Target, a carboxymuconolactone decarboxylase family protein from Neobacillus: METRYERGLKLLAEVVGLPAHRTKAKLDSFAPEAGIFLAEYFGDFYSRPQLDLKTREMVTLTALAATGKLPQLKVHLQAALNTGCTAEEIKEIMMQLILYTGFPTALNALDTVHEFFNEKENE

Starting minibinder: MSRIVKKLMEVMAEMKGIADAVQDQASLKEALKAFGKELKRLLAKANDSERAEMKKMINSFFNEELRGSAKKYGIEDELDALLKEVLS

Computed backbone of the complex, before any changes:
């Protein structure tokens, strides 16, 4: 039977990929218990069957955009693609935020999305 | 240097930093899986010339930079399997 830690590490690798492991490695070198919590808590929520991984990432994008956590939003844009979101779906999420967060918050999120896709195109 | 080869170097440097910082076998195993997925994504985007160069760089990186960490945590077989999969 997997530990919470092992389950979280597997889900971080599957959903987020290398950027999550970069974040965890920084924590491992500086605040290792936070690195353990990152993996455990991620797995605690992302393993719950009530929402699939694509839906969970759509909720995550919304929360990060609405709270202005733009560096983490950028990490989770890749995670959204990994779980099956399309570029159009991601843009639509940020468009809908205009209604509930107002233009400044939504524009910051749209700028981040635009920047992310420009960087991907240039790879 | 081509843009995709430069990206490969960045990803390899990132993985080296991760391998140096991990504190247990499970962390290294899962980071390697994520690394392998990223390597395959980059190789798929490359043209034939770039891909050949990248495969040589990847083989060297696995054997020169990652093998020590894999030995430390007892997962050389997993490293070798991943390398074979990526280069196939």
């Amino acid at each position: 039977m997997e530990t919470r830690y092992e389950r979280g590490l597997k889900l971080l690798a599957e959903v987020v990929g290398l950027p999550a492991h970069r974040t965890k490695a920084k924590l491992d070198s500086f605040a290792p218990e936070a690195g353990i919590f990152l993996a455990e808590y991620f797995g605690d929520f992302y393993s719950r069957p009530q929402l699939d991984l694509k839906t969970r990432e759509m909720v995550t994008l919304t929360a990060l955009a609405a709270t202005g956590k733009l560096p983490q939003l950028k990490v989770h844009l890749q995670a959204a693609l990994n779980t099956g979101c399309t570029a159009e779906e991601i843009k639509e999420i940020m468009m809908q935020l205009i209604l509930y967060t107002g233009f400044p918050t939504a524009l910051n999120a749209l700028d981040t999305v635009h920047e992310f896709f420009n960087e991907k195109e240039n790879e | 240097m081509s843009r995709i080869v430069k990206k490969l170097m960045e990803v390899m440097a990132e993985m080296k930093g991760i391998a140096d910082a991990v504190q247990d076998q499970a962390s290294l195993k899962e980071a390697l899986k994520a690394f392998g997925k990223e390597l395959k994504r980059l190789l798929a985007k490359a043209n034939d010339s770039e891909r050949a160069e990248m495969k040589k760089m990847i083989n060297s990186f696995f054997n020169e930079e990652l093998r020590g960490s894999a030995k430390k945590y007892g997962i050389e077989d997993e490293l070798d399997a991943l390398l074979k999969e990526v280069l196939s």

Nothing was measured in the lab; every structure and outcome here was computed.

## Variant 1

With arginine in place of Met15, glutamate in place of Ile18 and methionine in place of Ala26, the binder was predicted to bind far more loosely. No reliable complex emerged. Ile18, on the binder's first helix, had packed against target Leu18, His21 and Arg22, while Met15 grazed Leu18. Charges beside that leucine may have been costly. The starting design remained the running best.

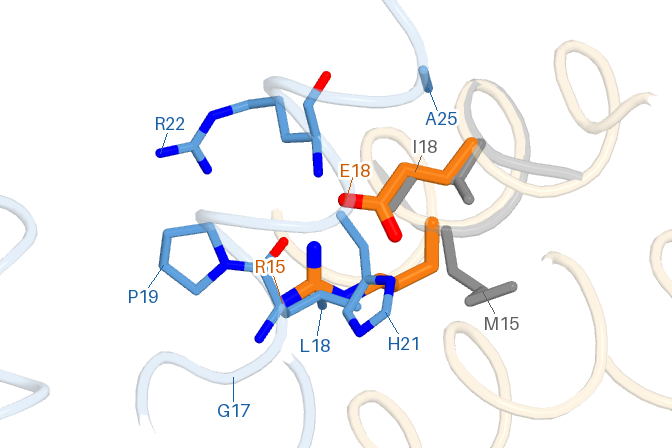
Glutamate in place of Ile18 and arginine in place of Met15, overlaid on the earlier pose near target Leu18, His21 and Arg22, with old side chains gray, new ones orange and target residues blue. In every panel, a dashed line is a polar contact in that particular model; the text follows the consensus of the predictions, so the two can differ.

## Variant 2

In simulations, the variant with methionine in place of Glu14 and tyrosine in place of Glu30 bound far more favorably than the running best. Met14 kept the packing on target Leu18 and Arg22 but gave up a salt bridge to Arg22. On the second helix, Tyr30 lay against target Leu9 and Lys10, whose hydrocarbon portions plausibly suited a ring better than a carboxylate. Both mutations were carried forward.

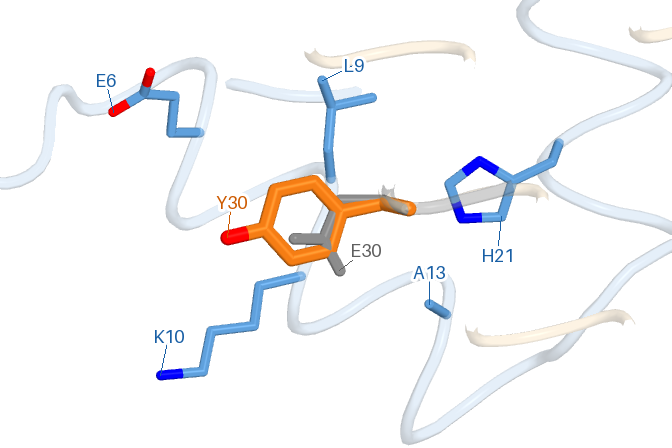
Tyrosine in place of Glu30, near target Leu9 and Lys10.

## Variant 3

Lysine in place of Arg3 and phenylalanine in place of Val11 lowered modelled binding sharply. Lys3 lost a faint contact with the target's C-terminus. Phe11 packed on target Leu18, which valine had only grazed, but binder Ile18 lost that leucine and Ala31 lost target His21. The bulky ring may have displaced neighbouring contacts. Neither mutation was kept.

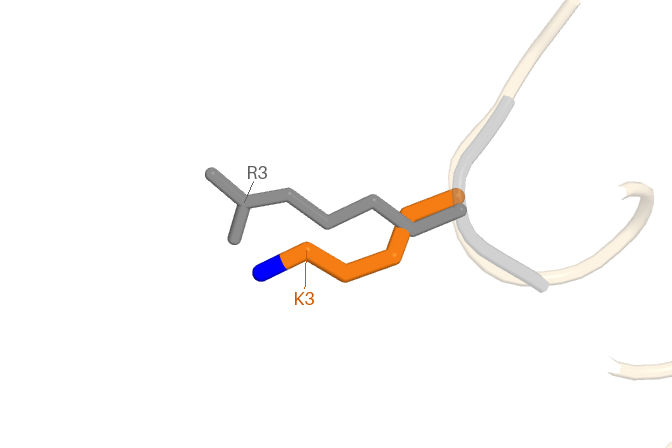
Lysine in place of Arg3, with the old binder overlaid on the new pose and no target residue close enough to draw.

## Variant 4

Following asparagine in place of Asp24 and serine in place of Lys37, the complex showed greatly impaired predicted binding. Asn24, in the loop between the first two helices, kept the hydrogen bond to target Tyr5 but no longer packed on it. Ser37 lost lysine's hydrogen bond to the backbone of target Glu14. Either loss could have mattered, and the variant was dropped.

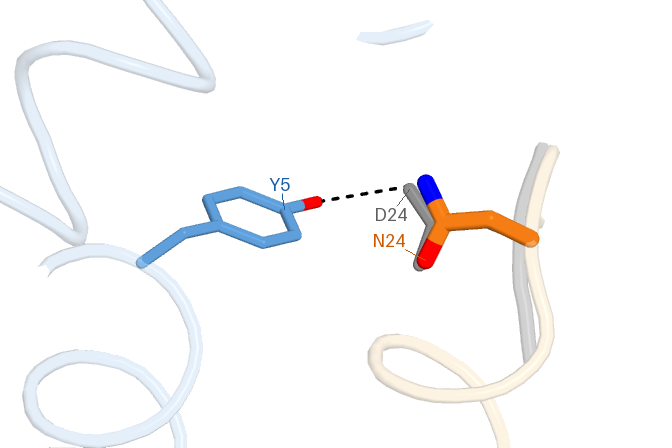
Asparagine in place of Asp24, beside target Tyr5.

## Variant 5

Glutamine in place of Met15, asparagine in place of Asp24 and tyrosine in place of Phe35 were evaluated together, and the prediction was strongly unfavorable. No dependable structure resulted. Met15 and Phe35 had bordered target Leu18, so added polarity there was one possible cause and the repeated loss of Asp24 another. The running best stood.

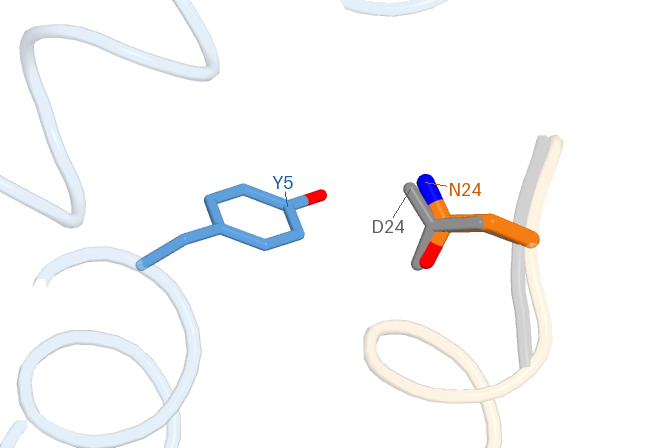
Asparagine in place of Asp24, overlaid on the earlier pose beside target Tyr5.

## Variant 6

With lysine in place of Arg3 and glycine in place of Ala34, predicted affinity stood below that of the running best. Position 3 remained marginal. Ala34 had fitted against target Ala13, Gly17 and Leu18, whereas glycine only brushed Leu18. Removing the methyl group probably left a gap and may have loosened the helix. Both mutations were discarded.

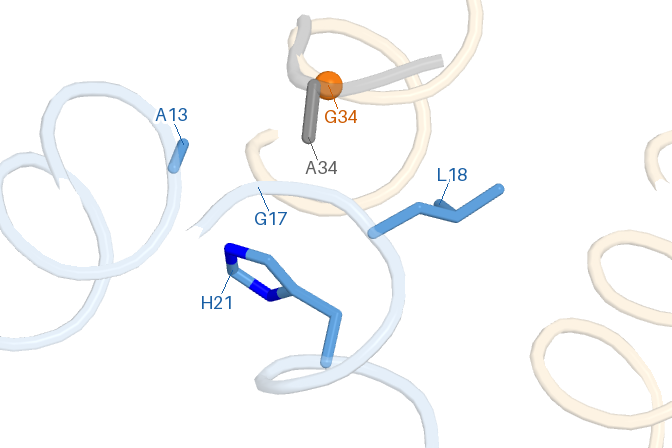
Glycine in place of Ala34, near target Ala13, Gly17 and Leu18.

## Variant 7

With glutamate in place of Met14, valine in place of Ala26 and serine in place of Ala31, the binder was expected to bind about as before. Glu14 packed on target Arg22 but not Leu18, Val26 packed on target Glu6 and Leu9, and Ser31 added a hydrogen bond to target His21. Unless these effects cancelled, Tyr30 had supplied most of variant 2's gain. Nothing was carried forward.

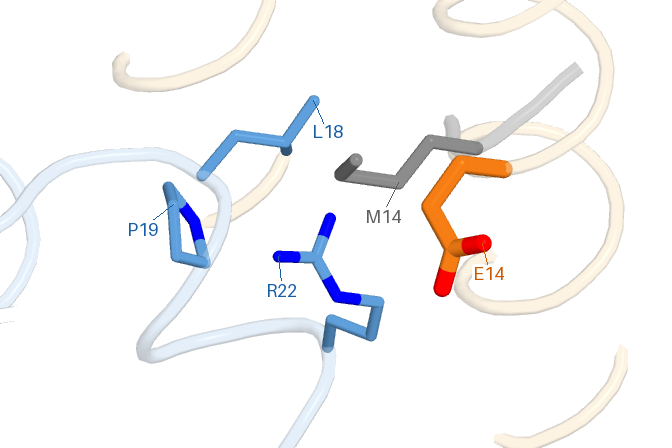
Glutamate in place of Met14, near target Leu18 and Arg22.

## Variant 8

In simulations, the variant with alanine in place of Ile18 and valine in place of Ala34 bound far less favorably than the running best. Ala18 only grazed target His21, giving up isoleucine's packing there and on Leu18, Arg22 and Ala25. Val34 kept alanine's partners, but the binder shifted, perhaps because one site was underfilled and the other crowded. The variant was set aside.

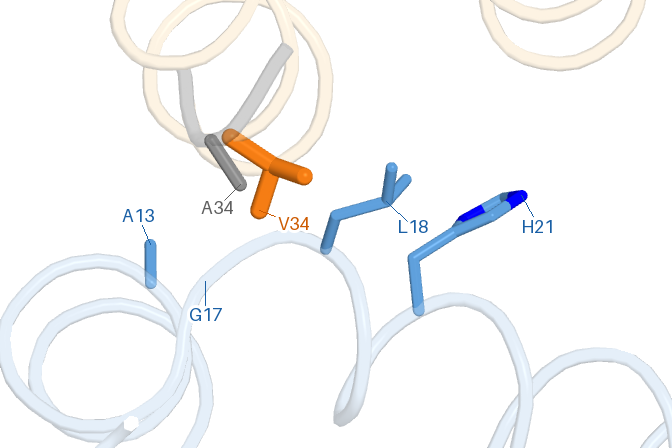
Valine in place of Ala34, near target Ala13, Gly17 and Leu18.

## Variant 9

Asparagine in place of Lys7 and phenylalanine in place of both Gln23 and Asp24 cut modelled binding steeply. No credible pose was found. Lys7 had formed a salt bridge with target Glu123, Gln23 had packed on target Asp28, and Asp24 had hydrogen-bonded to target Tyr5. The new side chains were poorly suited to those polar roles, and none was kept.

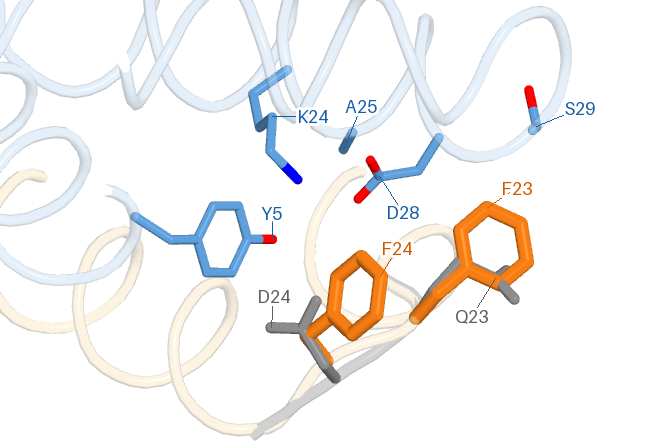
Phenylalanine in place of Gln23 and Asp24, overlaid on the earlier pose near target Tyr5 and Asp28.

## Variant 10

Following glycine in place of Ala21, lysine in place of Gln23 and leucine in place of Ala26, the complex showed improved predicted binding. Gly21 largely withdrew from target Ala25, while Lys23 packed on target Ser29 as well as Asp28. Leu26 packed on target Tyr5 and Glu6, which alanine had scarcely reached. Binder Lys29 also gained a salt bridge to that glutamate, and Tyr30 a hydrogen bond. This fuller coverage probably helped, and the variant became the running best.

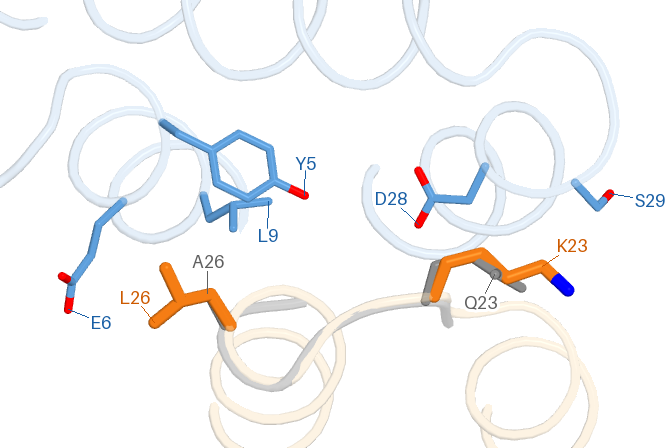
Leucine in place of Ala26 and lysine in place of Gln23, near target Tyr5, Glu6, Asp28 and Ser29.

## Variant 11

Glutamine in place of Lys23 and glutamate in place of Tyr30 were evaluated together, and the computed effect was strongly unfavorable. Gln23 hydrogen-bonded to the backbone of target Asp28 but left Ser29. Glu30 still packed on target Leu9 and Lys10, yet both it and binder Lys29 lost their bonds to target Glu6. Trading a ring for a like charge near that glutamate was the likely cost. Neither reversion was kept.

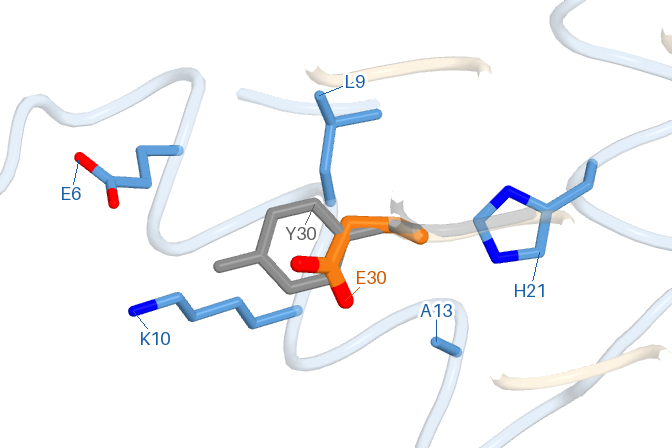
Glutamate in place of Tyr30, near target Glu6, Leu9 and Lys10.

## Variant 12

With threonine in place of Arg3, serine in place of Tyr30 and asparagine in place of Arg41, predicted affinity stood far below that of the running best. Thr3 packed on target Glu123 instead of Asn122. Ser30 hydrogen-bonded to target His21 and the Leu9 backbone but lost Glu6 and Lys10. Salt bridges from binder positions 41 and 45 to target Glu123 also vanished. The new hydrogen bonds apparently could not compensate, and the variant was dropped.

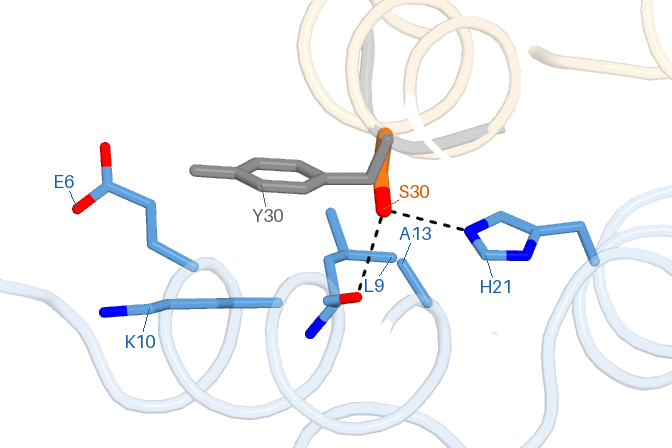
Serine in place of Tyr30, near target Glu6, Leu9, Lys10 and His21.

## Variant 13

With lysine in place of Gly21 and glutamate in place of Lys37, the binder was predicted to bind much as before. Lys21 packed on target Ala25, Lys26 and Ser29, while Glu37 lost the hydrogen bond to the backbone of target Glu14. That bond therefore seemed dispensable, which pointed to Asp24 as the important loss in variant 4. The running best was unchanged.

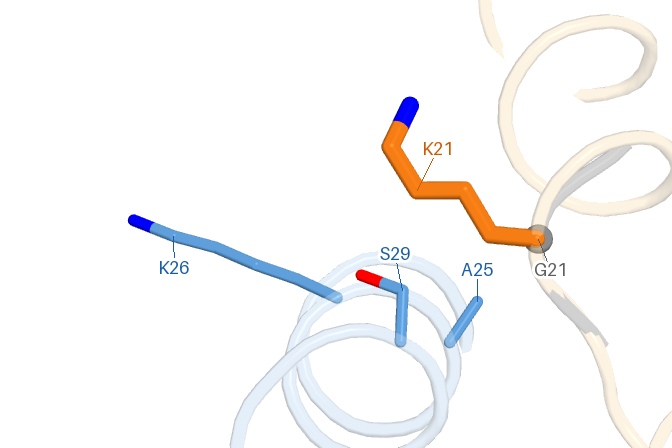
Lysine in place of Gly21, near target Ala25, Lys26 and Ser29.

## Variant 14

In simulations, the variant with serine in place of Gly21, glutamine in place of Lys23 and methionine in place of Lys37 bound about as favorably as the running best. Ser21 packed on target Ala25, Gln23 on Asp28 alone, and Met37 on Ala13 and Glu14. Tolerance of Gln23 implicated position 30 in variant 11 and suggested that Leu26 mattered most in variant 10. These mutations were not adopted.

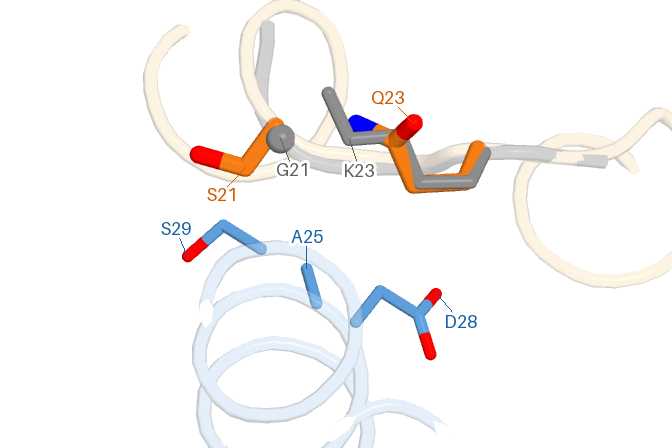
Glutamine in place of Lys23 and serine in place of Gly21, near target Ala25, Asp28 and Ser29.

## Variant 15

Tyrosine in place of Lys23, tryptophan in place of Tyr30 and arginine in place of Lys45 reduced modelled binding greatly. Tyr23 contacted target Asp28 and Pro32. Trp30 kept most of tyrosine's contacts but no longer packed on target Glu6, and Arg45 lost the salt bridge to target Glu123. These modest differences did not readily explain so large a fall. The running best stood.

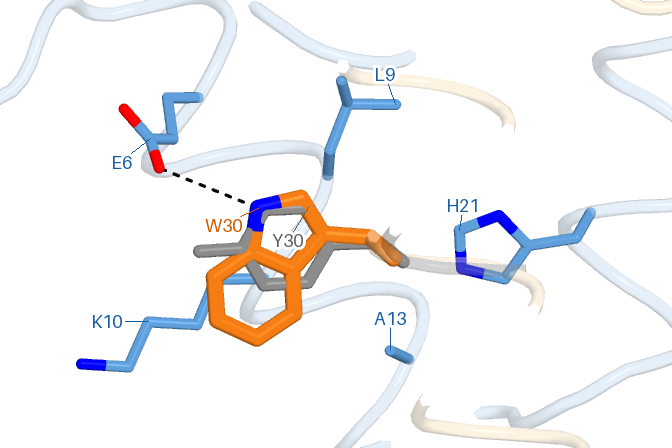
Tryptophan in place of Tyr30, near target Glu6, Leu9 and Lys10.

## Variant 16

Following threonine in place of Val11, serine in place of Asp24 and lysine in place of Tyr30, the complex showed severely impaired predicted binding. No trustworthy arrangement emerged. Val11 had only skimmed target Leu18, so the likelier causes were the losses of Asp24 at target Tyr5 and of Tyr30 at target Glu6, Leu9 and Lys10. The variant was discarded.

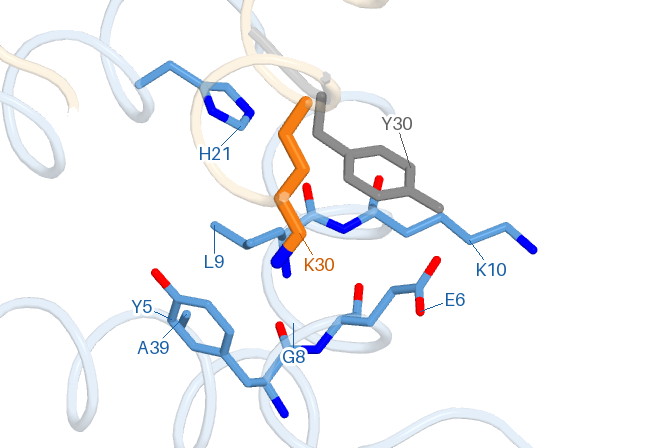
Lysine in place of Tyr30, overlaid on the earlier pose near target Glu6, Leu9 and Lys10.

## Variant 17

Alanine in place of Ser27 and glutamine in place of Lys37 were evaluated together, and the prediction was neutral. Ala27, early in the second helix, gave up hydrogen bonds to target Tyr5 and Lys24 and only lightly touched its surroundings. Gln37 bonded to the backbone of target Ala13 instead of Glu14. Serine's hydroxyl thus appeared unnecessary. The running best was retained.

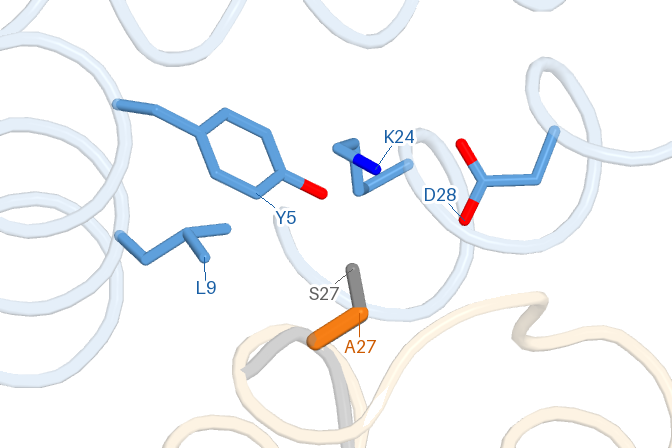
Alanine in place of Ser27, near target Tyr5 and Lys24.

## Variant 18

With leucine in place of Val11, aspartate in place of Met14 and glutamate in place of Ser27, predicted affinity stood far below that of the running best. Leu11 remained peripheral, and Asp14 traded packing on target Leu18 for a salt bridge to Arg22. Glu27 paired with target Lys24 but lost the bond to Tyr5 and sat near the like charge of Asp28. Crowding and repulsion there may have outweighed both new salt bridges. None of these mutations was kept.

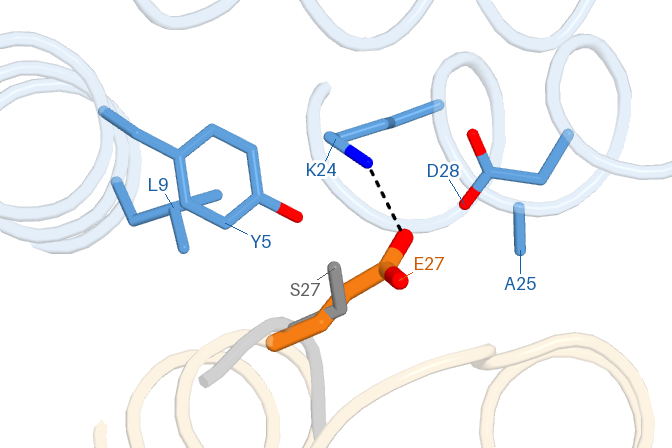
Glutamate in place of Ser27, near target Tyr5, Lys24 and Asp28.

## Overall design and target preferences

The best design was variant 10, which carried Met14, Gly21, Lys23, Leu26 and Tyr30 and was predicted to bind far better than the start, with a confidently modelled interface.

Final sequence: MSRIVKKLMEVMAMMKGIADGVKDQLSLKYALKAFGKELKRLLAKANDSERAEMKKMINSFFNEELRGSAKKYGIEDELDALLKEVLS

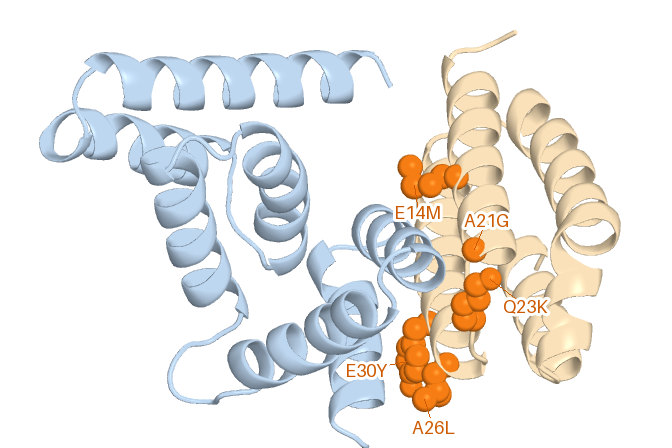
The final complex, with the target pale blue, the binder pale orange and side chains that differ from the start as orange spheres.

No mutation was tested alone, so individual preferences were inferred. The predictions favored coverage of target Tyr5, Glu6, Leu9 and Lys10 by an aspartate at binder position 24, a leucine at 26 and a tyrosine at 30, supported by a salt bridge from Lys29. Every variant that replaced Asp24 or Tyr30 fared far worse, even with the similar asparagine or tryptophan. Around target Leu18 and His21, the predictions favored nonpolar side chains of matched size: isoleucine at binder position 18, alanine at 34 and, less certainly, phenylalanine at 35. They also leaned toward keeping binder Lys7, Arg41 and Lys45 near target Glu123.

Binder positions 21 and 37 accepted varied side chains, position 23 took lysine or glutamine, and position 27 took the small serine or alanine. The changes to avoid, by these predictions, were charged or polar groups at binder positions 15 and 18, extra bulk at 11, glutamate at 27, and glycine or valine at 34. New hydrogen bonds and salt bridges did not make up for lost packing.